Client: The target is an XRE family transcriptional regulator from Desulfobacteraceae, possibly a single domain of it: MDIDCQNIKTAFGKKLRSLRTSKGLSQEKLAELSDLDRTYISSVELGKRNISIVNICRLSAVLKIETSEFFDIYYPECLSGCIFILTALLLKENGHY

The starting nanobody, numbered sequentially along its chain, is: EVQLVESGGGLVQAGGFLRLSCELRGSTFNYYIVAWFRQAPGKEREFVAGMLAAKKYAEFVKGRFTISRDNAKSTVYLQMSSLKPEDTAIYFCAREGPDSFGYEESDFAYWGRGTQVTVSS

Structure prediction before any mutation:
């Protein structure tokens, strides 16, 4: 199993942009609320950064969404096992202690 | 229903310390900014400090106050030090509305009753 899915960073970045804009937030406003740099937000949205699990959780809290909403978009070649494992870990972090 | 319960106010000498507490009841704690505002007699209510992922402080705080949270107790704290007579005010705890994003007074939908802080010279 190849866990290095080719386009996961790009897919995550597109989803982040979609969720951010659906909440009416600029990159600058999201950066302020999350204590991150606007350039960091921009780089993640463009698929140029491998975002950390901690920052995924931080962004989901700020956006007031379940962490799993970041992962409802898949590429055909990406293994669902990788997405399922990441989603399960993130749900444990945001659900019960 | 969402309730915010403030405690820790009182009378203190200038240069002293106080710790304000705000317990959030009836709400998920992890998705909403909780903030402290204050209102001195004859003045408009003003932002003091707020946090969720980021911590934000008003300019007049100048490092004297620290905001923190305890997720297990659903409580936000304001640790106040180097208190000055001009810090005398009613301090209100507030929680962000469900569709709001920010630190402006209008972003906060739920408010506590306030706790009096009095700093004597």
């Amino acid at each position: 199993m190849d866990i290095d899915c080719q386009n996961i960073k790009t897919a995550f970045g597109k989803k982040l942009r979609s969720l951010r804009t659906s909440k009416g937030l600029s990159q600058e406003k999201l950066a302020e609320l999350s204590d991150l740099d606007r350039t960091y937000i921009s780089s993640v949205e463009l698929g140029k950064r491998n975002i950390s699990i901690v920052n995924i959780c931080r962004l989901s809290a700020v956006l007031k969404i379940e962490t799993s909403e970041f992962f409802d978009i898949y590429y055909p070649e990406c293994l669902s096992g990788c997405i399922f494992i990441l989603t399960a870990l993130l749900l444990k972090e945001n659900g019960h202690y | 229903e969402v309730q915010l319960v403030e405690s820790g106010g009182g009378l203190v000498q200038a240069g002293g310390f106080l710790r304000l507490s705000c317990e959030l009841r009836g709400s998920t704690f992890n998705y909403y900014i909780v903030a402290w505002f204050r209102q001195a007699p004859g003045k408009e209510r003003e932002f003091v400090a707020g946090m969720l992922a980021a911590k934000k402080y008003a300019e007049f705080v100048k490092g004297r106050f620290t905001i923190s949270r305890d997720n297990a107790k659903s409580t936000v704290y304001l640790q106040m030090s180097s208190l000055k007579p001009e810090d005398t005010a009613i301090y209100f705890c507030a929680r962000e509305g469900p569709d709001s994003f920010g630190y402006e007074e209008s972003d906060f939908a739920y408010w506590g009753r306030g706790t009096q802080v009095t700093v004597s010279s």

Consultant: All the structures and binding outcomes here are computed predictions, not assay measurements.

Client: What's the verdict on Tyr31His/Phe101Leu?

Consultant: Very unfavourable, with much weaker predicted binding. In the starting binder, Tyr31 of CDR1 rests against target Ala61, Lys64 and Ile65, and its backbone hydrogen-bonds to Lys64. Phe101 of CDR3 nestles among target Lys23, Leu25, Leu33, Leu63 and Lys64. The candidate has no reliable pose, and neither substitution can be singled out.

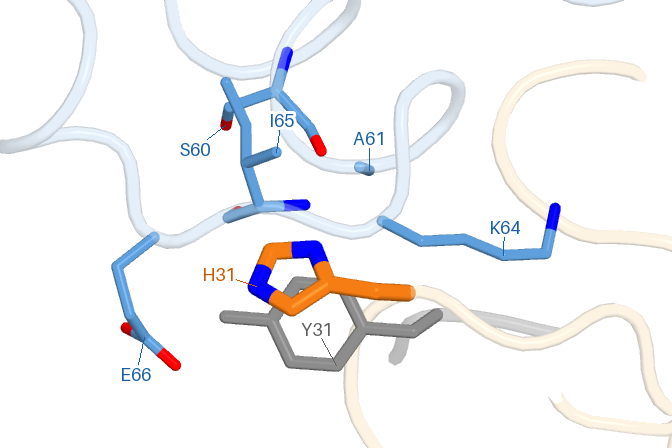
Tyr31His near target Ala61, Lys64 and Ile65, with the old side chain gray, the new one orange and target residues blue. Each close-up shows one of several predicted models, with close polar atoms joined by dashes; some don't hold up in repeat predictions, and the text doesn't count them.

Client: If the current lead acquires Ala54Gln, which way would binding move?

Consultant: Sharply downward, most likely. Ala54 in CDR2 lies against target Asp35, and glutamine leaves no dependable binding pose. The spot may be too tight for a longer side chain.

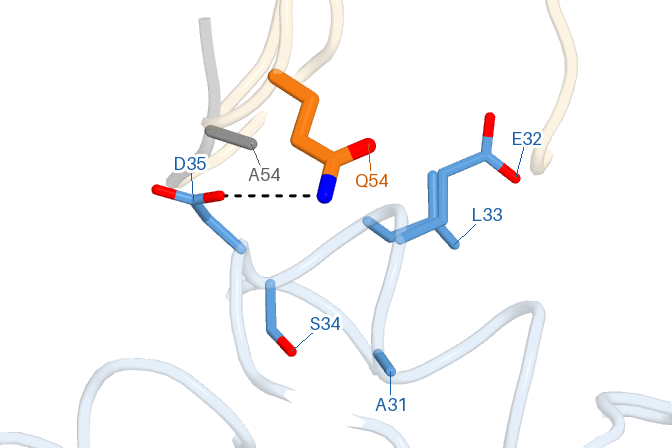
Ala54Gln beside target Glu32, Ser34 and Asp35.

Client: Does Tyr31Glu render the binder less effective?

Consultant: Yes, much less effective, by prediction. With the ring that covers target Ala61, Lys64 and Ile65 gone, the binder cannot be placed with confidence. A negative charge may suit this partly nonpolar surface poorly, especially with target Glu66 nearby.

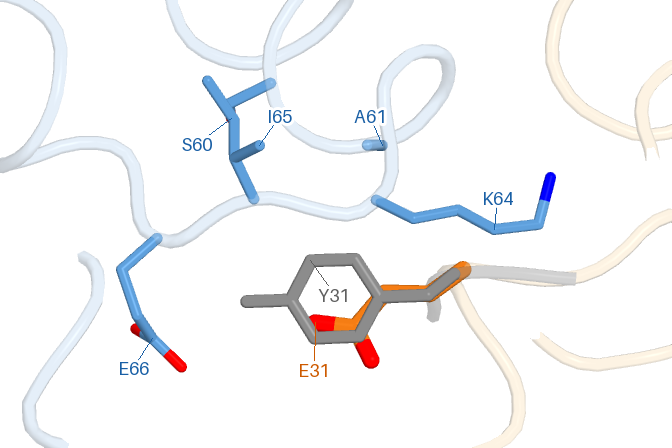
Tyr31Glu near target Ala61, Lys64, Ile65 and Glu66.

Client: What's the verdict on Glu96Tyr/Gly97Asp?

Consultant: Strongly unfavourable for predicted binding. In CDR3, Glu96 forms a salt bridge with target Lys64, which Gly97 only grazes. No credible pose emerges. Tyrosine cannot replace the charge pairing, and aspartate may restrict the loop, but their effects are inseparable here.

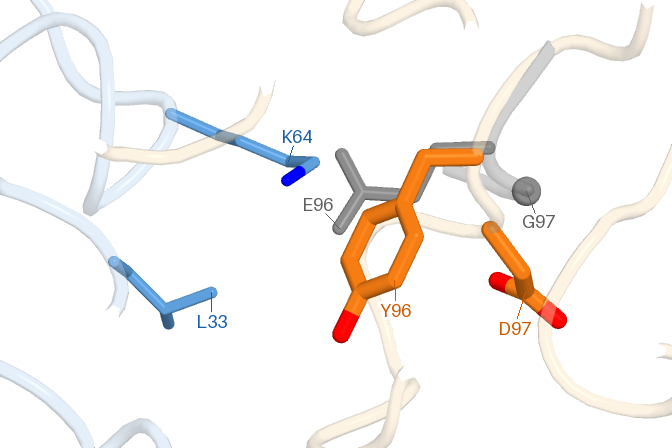
Glu96Tyr/Gly97Asp overlaid on the earlier pose, with target Leu33 and Lys64.

Client: Suppose the lead takes Phe101Thr. Where would binding go?

Consultant: Far downward, most likely, and the pose becomes uncertain. Threonine is short and partly polar, so it probably cannot fill the hydrophobic patch that phenylalanine occupies between target Leu25, Leu33 and Leu63.

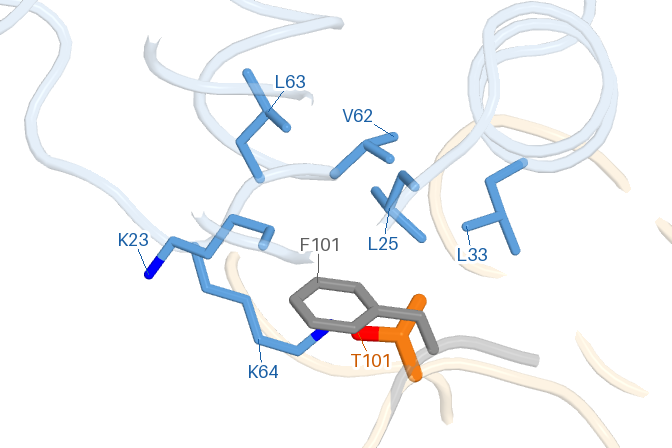
Phe101Thr among target Lys23, Leu25, Leu33, Leu63 and Lys64.

Client: Does Tyr32Asn make the binder less effective?

Consultant: Yes, less effective in the prediction. Tyr32 in CDR1 leans on target Lys64, whereas asparagine hardly reaches it. An aromatic face probably suits lysine's long hydrocarbon stem better than a short amide does.

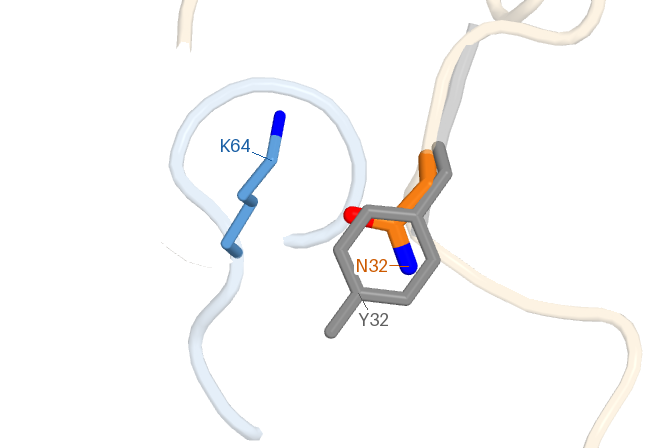
Tyr32Asn beside target Lys64.

Client: What's the verdict on Tyr31Thr?

Consultant: Neutral: predicted binding is about the same, and the starting design remains the lead. Threonine still touches target Lys64, but loses the backbone hydrogen bond and the packing against Ala61 and Ile65. The contacts don't explain why this costs so little, though a ring is evidently not essential here.

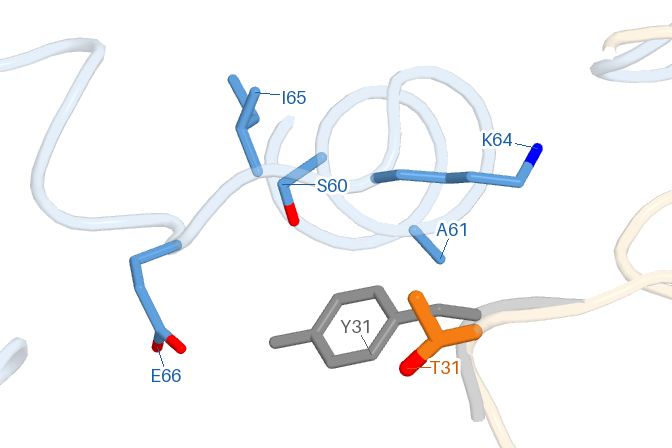
Tyr31Thr near target Ala61, Lys64 and Ile65.

Client: If the lead gains Tyr31His/Ala53Val, which direction would binding move?

Consultant: Upward, most likely, so this candidate becomes the current lead. His31 keeps the packing against target Lys64 and Ile65 and the backbone hydrogen bond to Lys64, while adding a hydrogen bond to the backbone of Ala61. In CDR2, Val53 retains alanine's contacts with target Ser34 and Arg58 and also reaches Val62. Either the new polar contact or the fuller nonpolar packing could be responsible, or both.

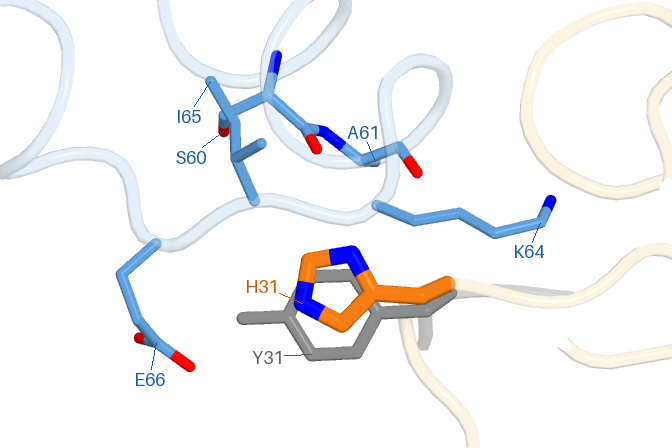
Tyr31His near target Ser60, Ala61, Lys64 and Ile65.

Client: Does Val53Asn leave the binder less effective?

Consultant: Yes, far less effective, as modelled. Asparagine keeps target Arg58 but loses Ser34 and Val62, suggesting that this niche prefers a nonpolar group. Elsewhere, binder His31 loses its hydrogen bonds to target Ala61 and Lys64, and binder Tyr103 leaves target Leu33. New packing of His31 against Ala61 and of binder Glu96 against Lys64 does not compensate.

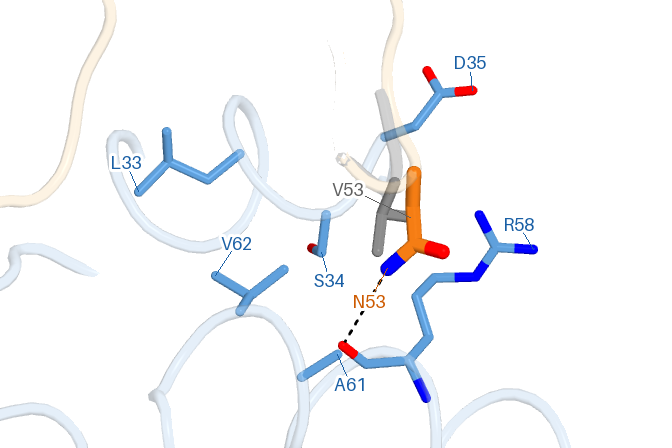
Val53Asn near target Ser34, Arg58 and Val62.

Client: What's the verdict on Glu96Phe?

Consultant: Very unfavourable, with much weaker binding expected and no trustworthy pose. Phenylalanine cannot form glutamate's salt bridge to target Lys64. This substitution stands alone, so position 96 itself matters, probably through the lost charge, the added bulk or both.

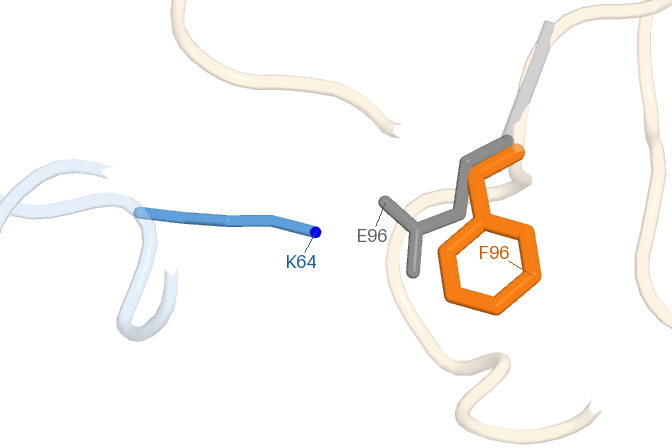
Glu96Phe overlaid on the earlier pose, beside target Lys64.

Client: Imagine the lead with Phe101Arg/Gly102Ser. Which way would binding move?

Consultant: Steeply downward, most likely, with no settled pose. Arginine would bring a positive charge to a leucine patch bordered by target Lys23 and Lys64. Gly102 only brushes target Lys29 and Leu33, but serine could alter the CDR3 backbone, so either substitution may contribute.

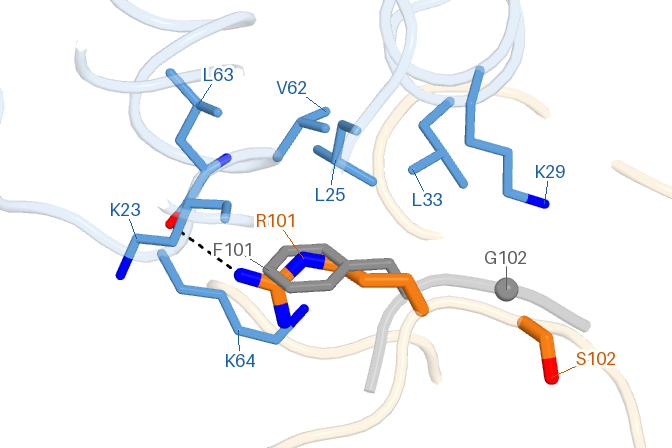
Phe101Arg/Gly102Ser near target Lys23, Leu25, Lys29, Leu33 and Lys64.

Client: Does Gly97Gln render the binder less effective?

Consultant: Yes, predicted binding weakens. Both residues make only glancing contact with target Lys64, so the contacts don't explain it. The loop may need glycine's backbone freedom.

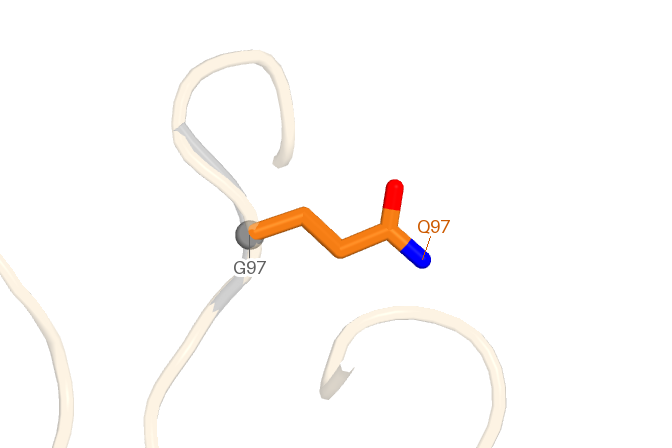
Gly97Gln, with no target residue close enough to be drawn.

Client: What's the verdict on Pro98His?

Consultant: Favourable: predicted binding improves, and the substitution joins His31 and Val53 in the current lead. Proline at this CDR3 position scarcely meets target Lys64, whereas histidine packs against it. Binder His31 also gains packing against target Ala61. Another ring alongside the lysine plausibly helps, though removing proline may also let the loop adjust.

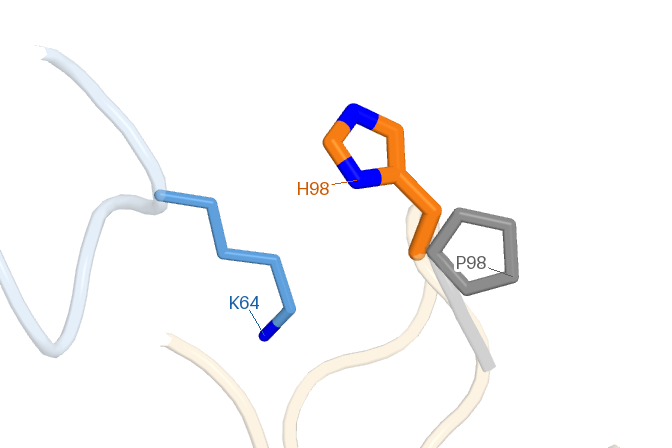
Pro98His beside target Lys64.

Client: If the lead acquires His31Glu/Phe101Met, where would binding head?

Consultant: Far downward, most likely, and no convincing pose is found. In the lead, His31 hydrogen-bonds to the backbones of target Ser60 and Ala61, which a charged glutamate side chain cannot do as a donor. Methionine is hydrophobic, but lacks the flat ring that Phe101 sets among the target's leucines. Glu31 is already unfavourable alone in the starting design, so methionine's share is unclear.

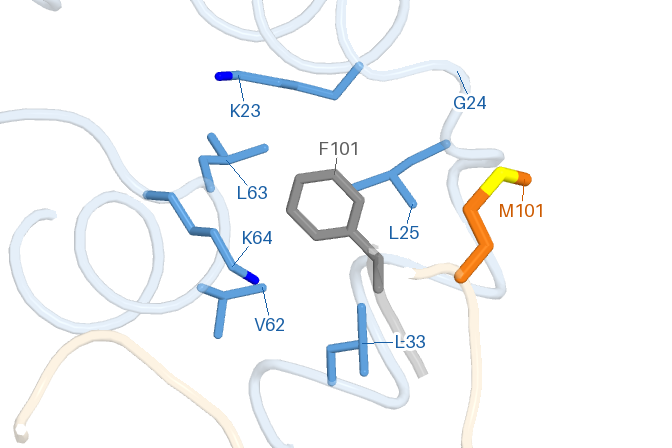
Phe101Met overlaid on the earlier pose, among target Lys23, Leu25, Leu33 and Leu63.

Client: Does Ile33Ser/His98Asp make the binder less effective?

Consultant: Yes, much less effective, by prediction. Binder Ile33 in CDR1 lightly touches target Leu33, while serine makes no consistent contact. Asp98 only skims target Lys64, so an opposite charge does not guarantee a salt bridge. Binder His31 also loses its hydrogen bond to target Ser60, and binder Tyr103 its packing against target Leu33. Either substitution could drive the loss.

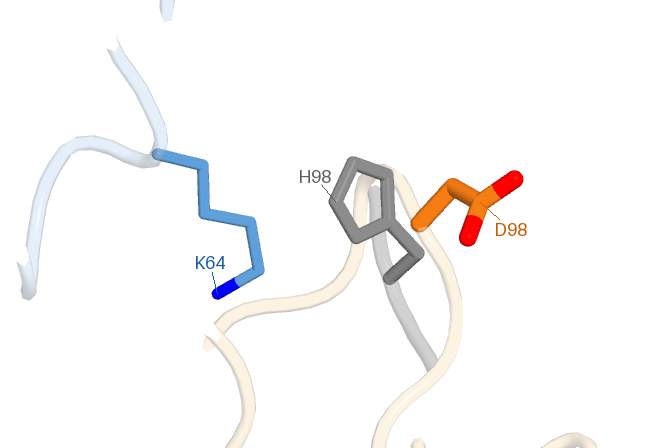
His98Asp beside target Lys64.

Client: What's the verdict on Tyr32Ala/Phe101Arg?

Consultant: Strongly unfavourable for predicted binding, with the pose unresolved. The candidate removes both the ring against target Lys64 and the ring in the leucine patch. Earlier single substitutions suggest that both positions matter, but not how this loss divides.

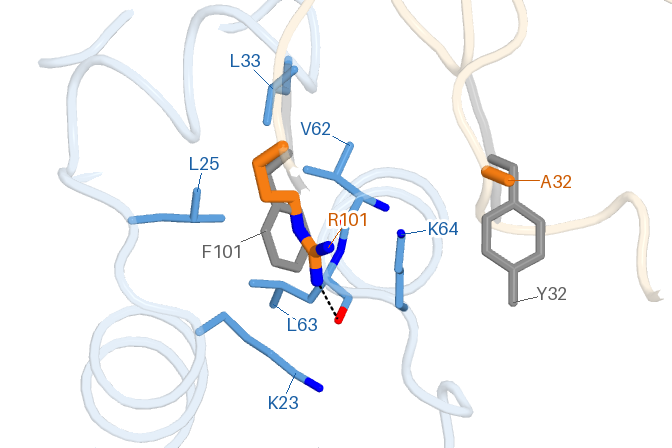
Tyr32Ala/Phe101Arg near target Leu25, Leu33, Leu63 and Lys64.

Client: Which design comes out best overall?

Consultant: The one carrying Tyr31His/Ala53Val/Pro98His, predicted to bind far better than the start, with a confidently modelled interface: EVQLVESGGGLVQAGGFLRLSCELRGSTFNHYIVAWFRQAPGKEREFVAGMLVAKKYAEFVKGRFTISRDNAKSTVYLQMSSLKPEDTAIYFCAREGHDSFGYEESDFAYWGRGTQVTVSS

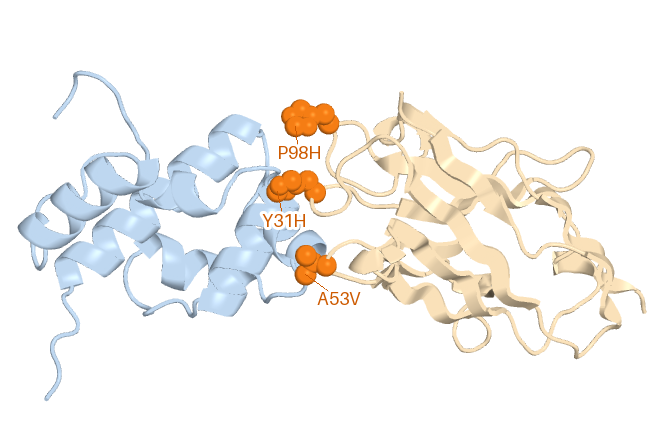
The final complex, with the target pale blue, the binder pale orange and the side chains at substituted positions as orange spheres.

Client: What does this target want from a binder?

Consultant: The predictions favor surrounding target Lys64. The binder offers it a salt bridge from Glu96, rings from Tyr32 and His98, and backbone hydrogen bonds from His31 and Ser100. They also favor a large hydrophobic ring, Phe101, among target Leu25, Leu33 and Leu63, with binder Tyr103 resting on Leu33.

In CDR2, the favored pattern is a compact nonpolar residue at 53 reaching target Val62, and a small one at 54 against target Asp35. Binder Lys56 pairs with target Glu32, though no candidate tests it. Position 31 is more tolerant: tyrosine and threonine fare similarly, while histidine, part of the best design, hydrogen-bonds to the backbones of target Ser60 and Ala61.

The predictions argue against glutamate at binder position 31, asparagine at 32 or 53, glutamine at 54 or 97, an aromatic residue at 96, and giving up the ring at 101.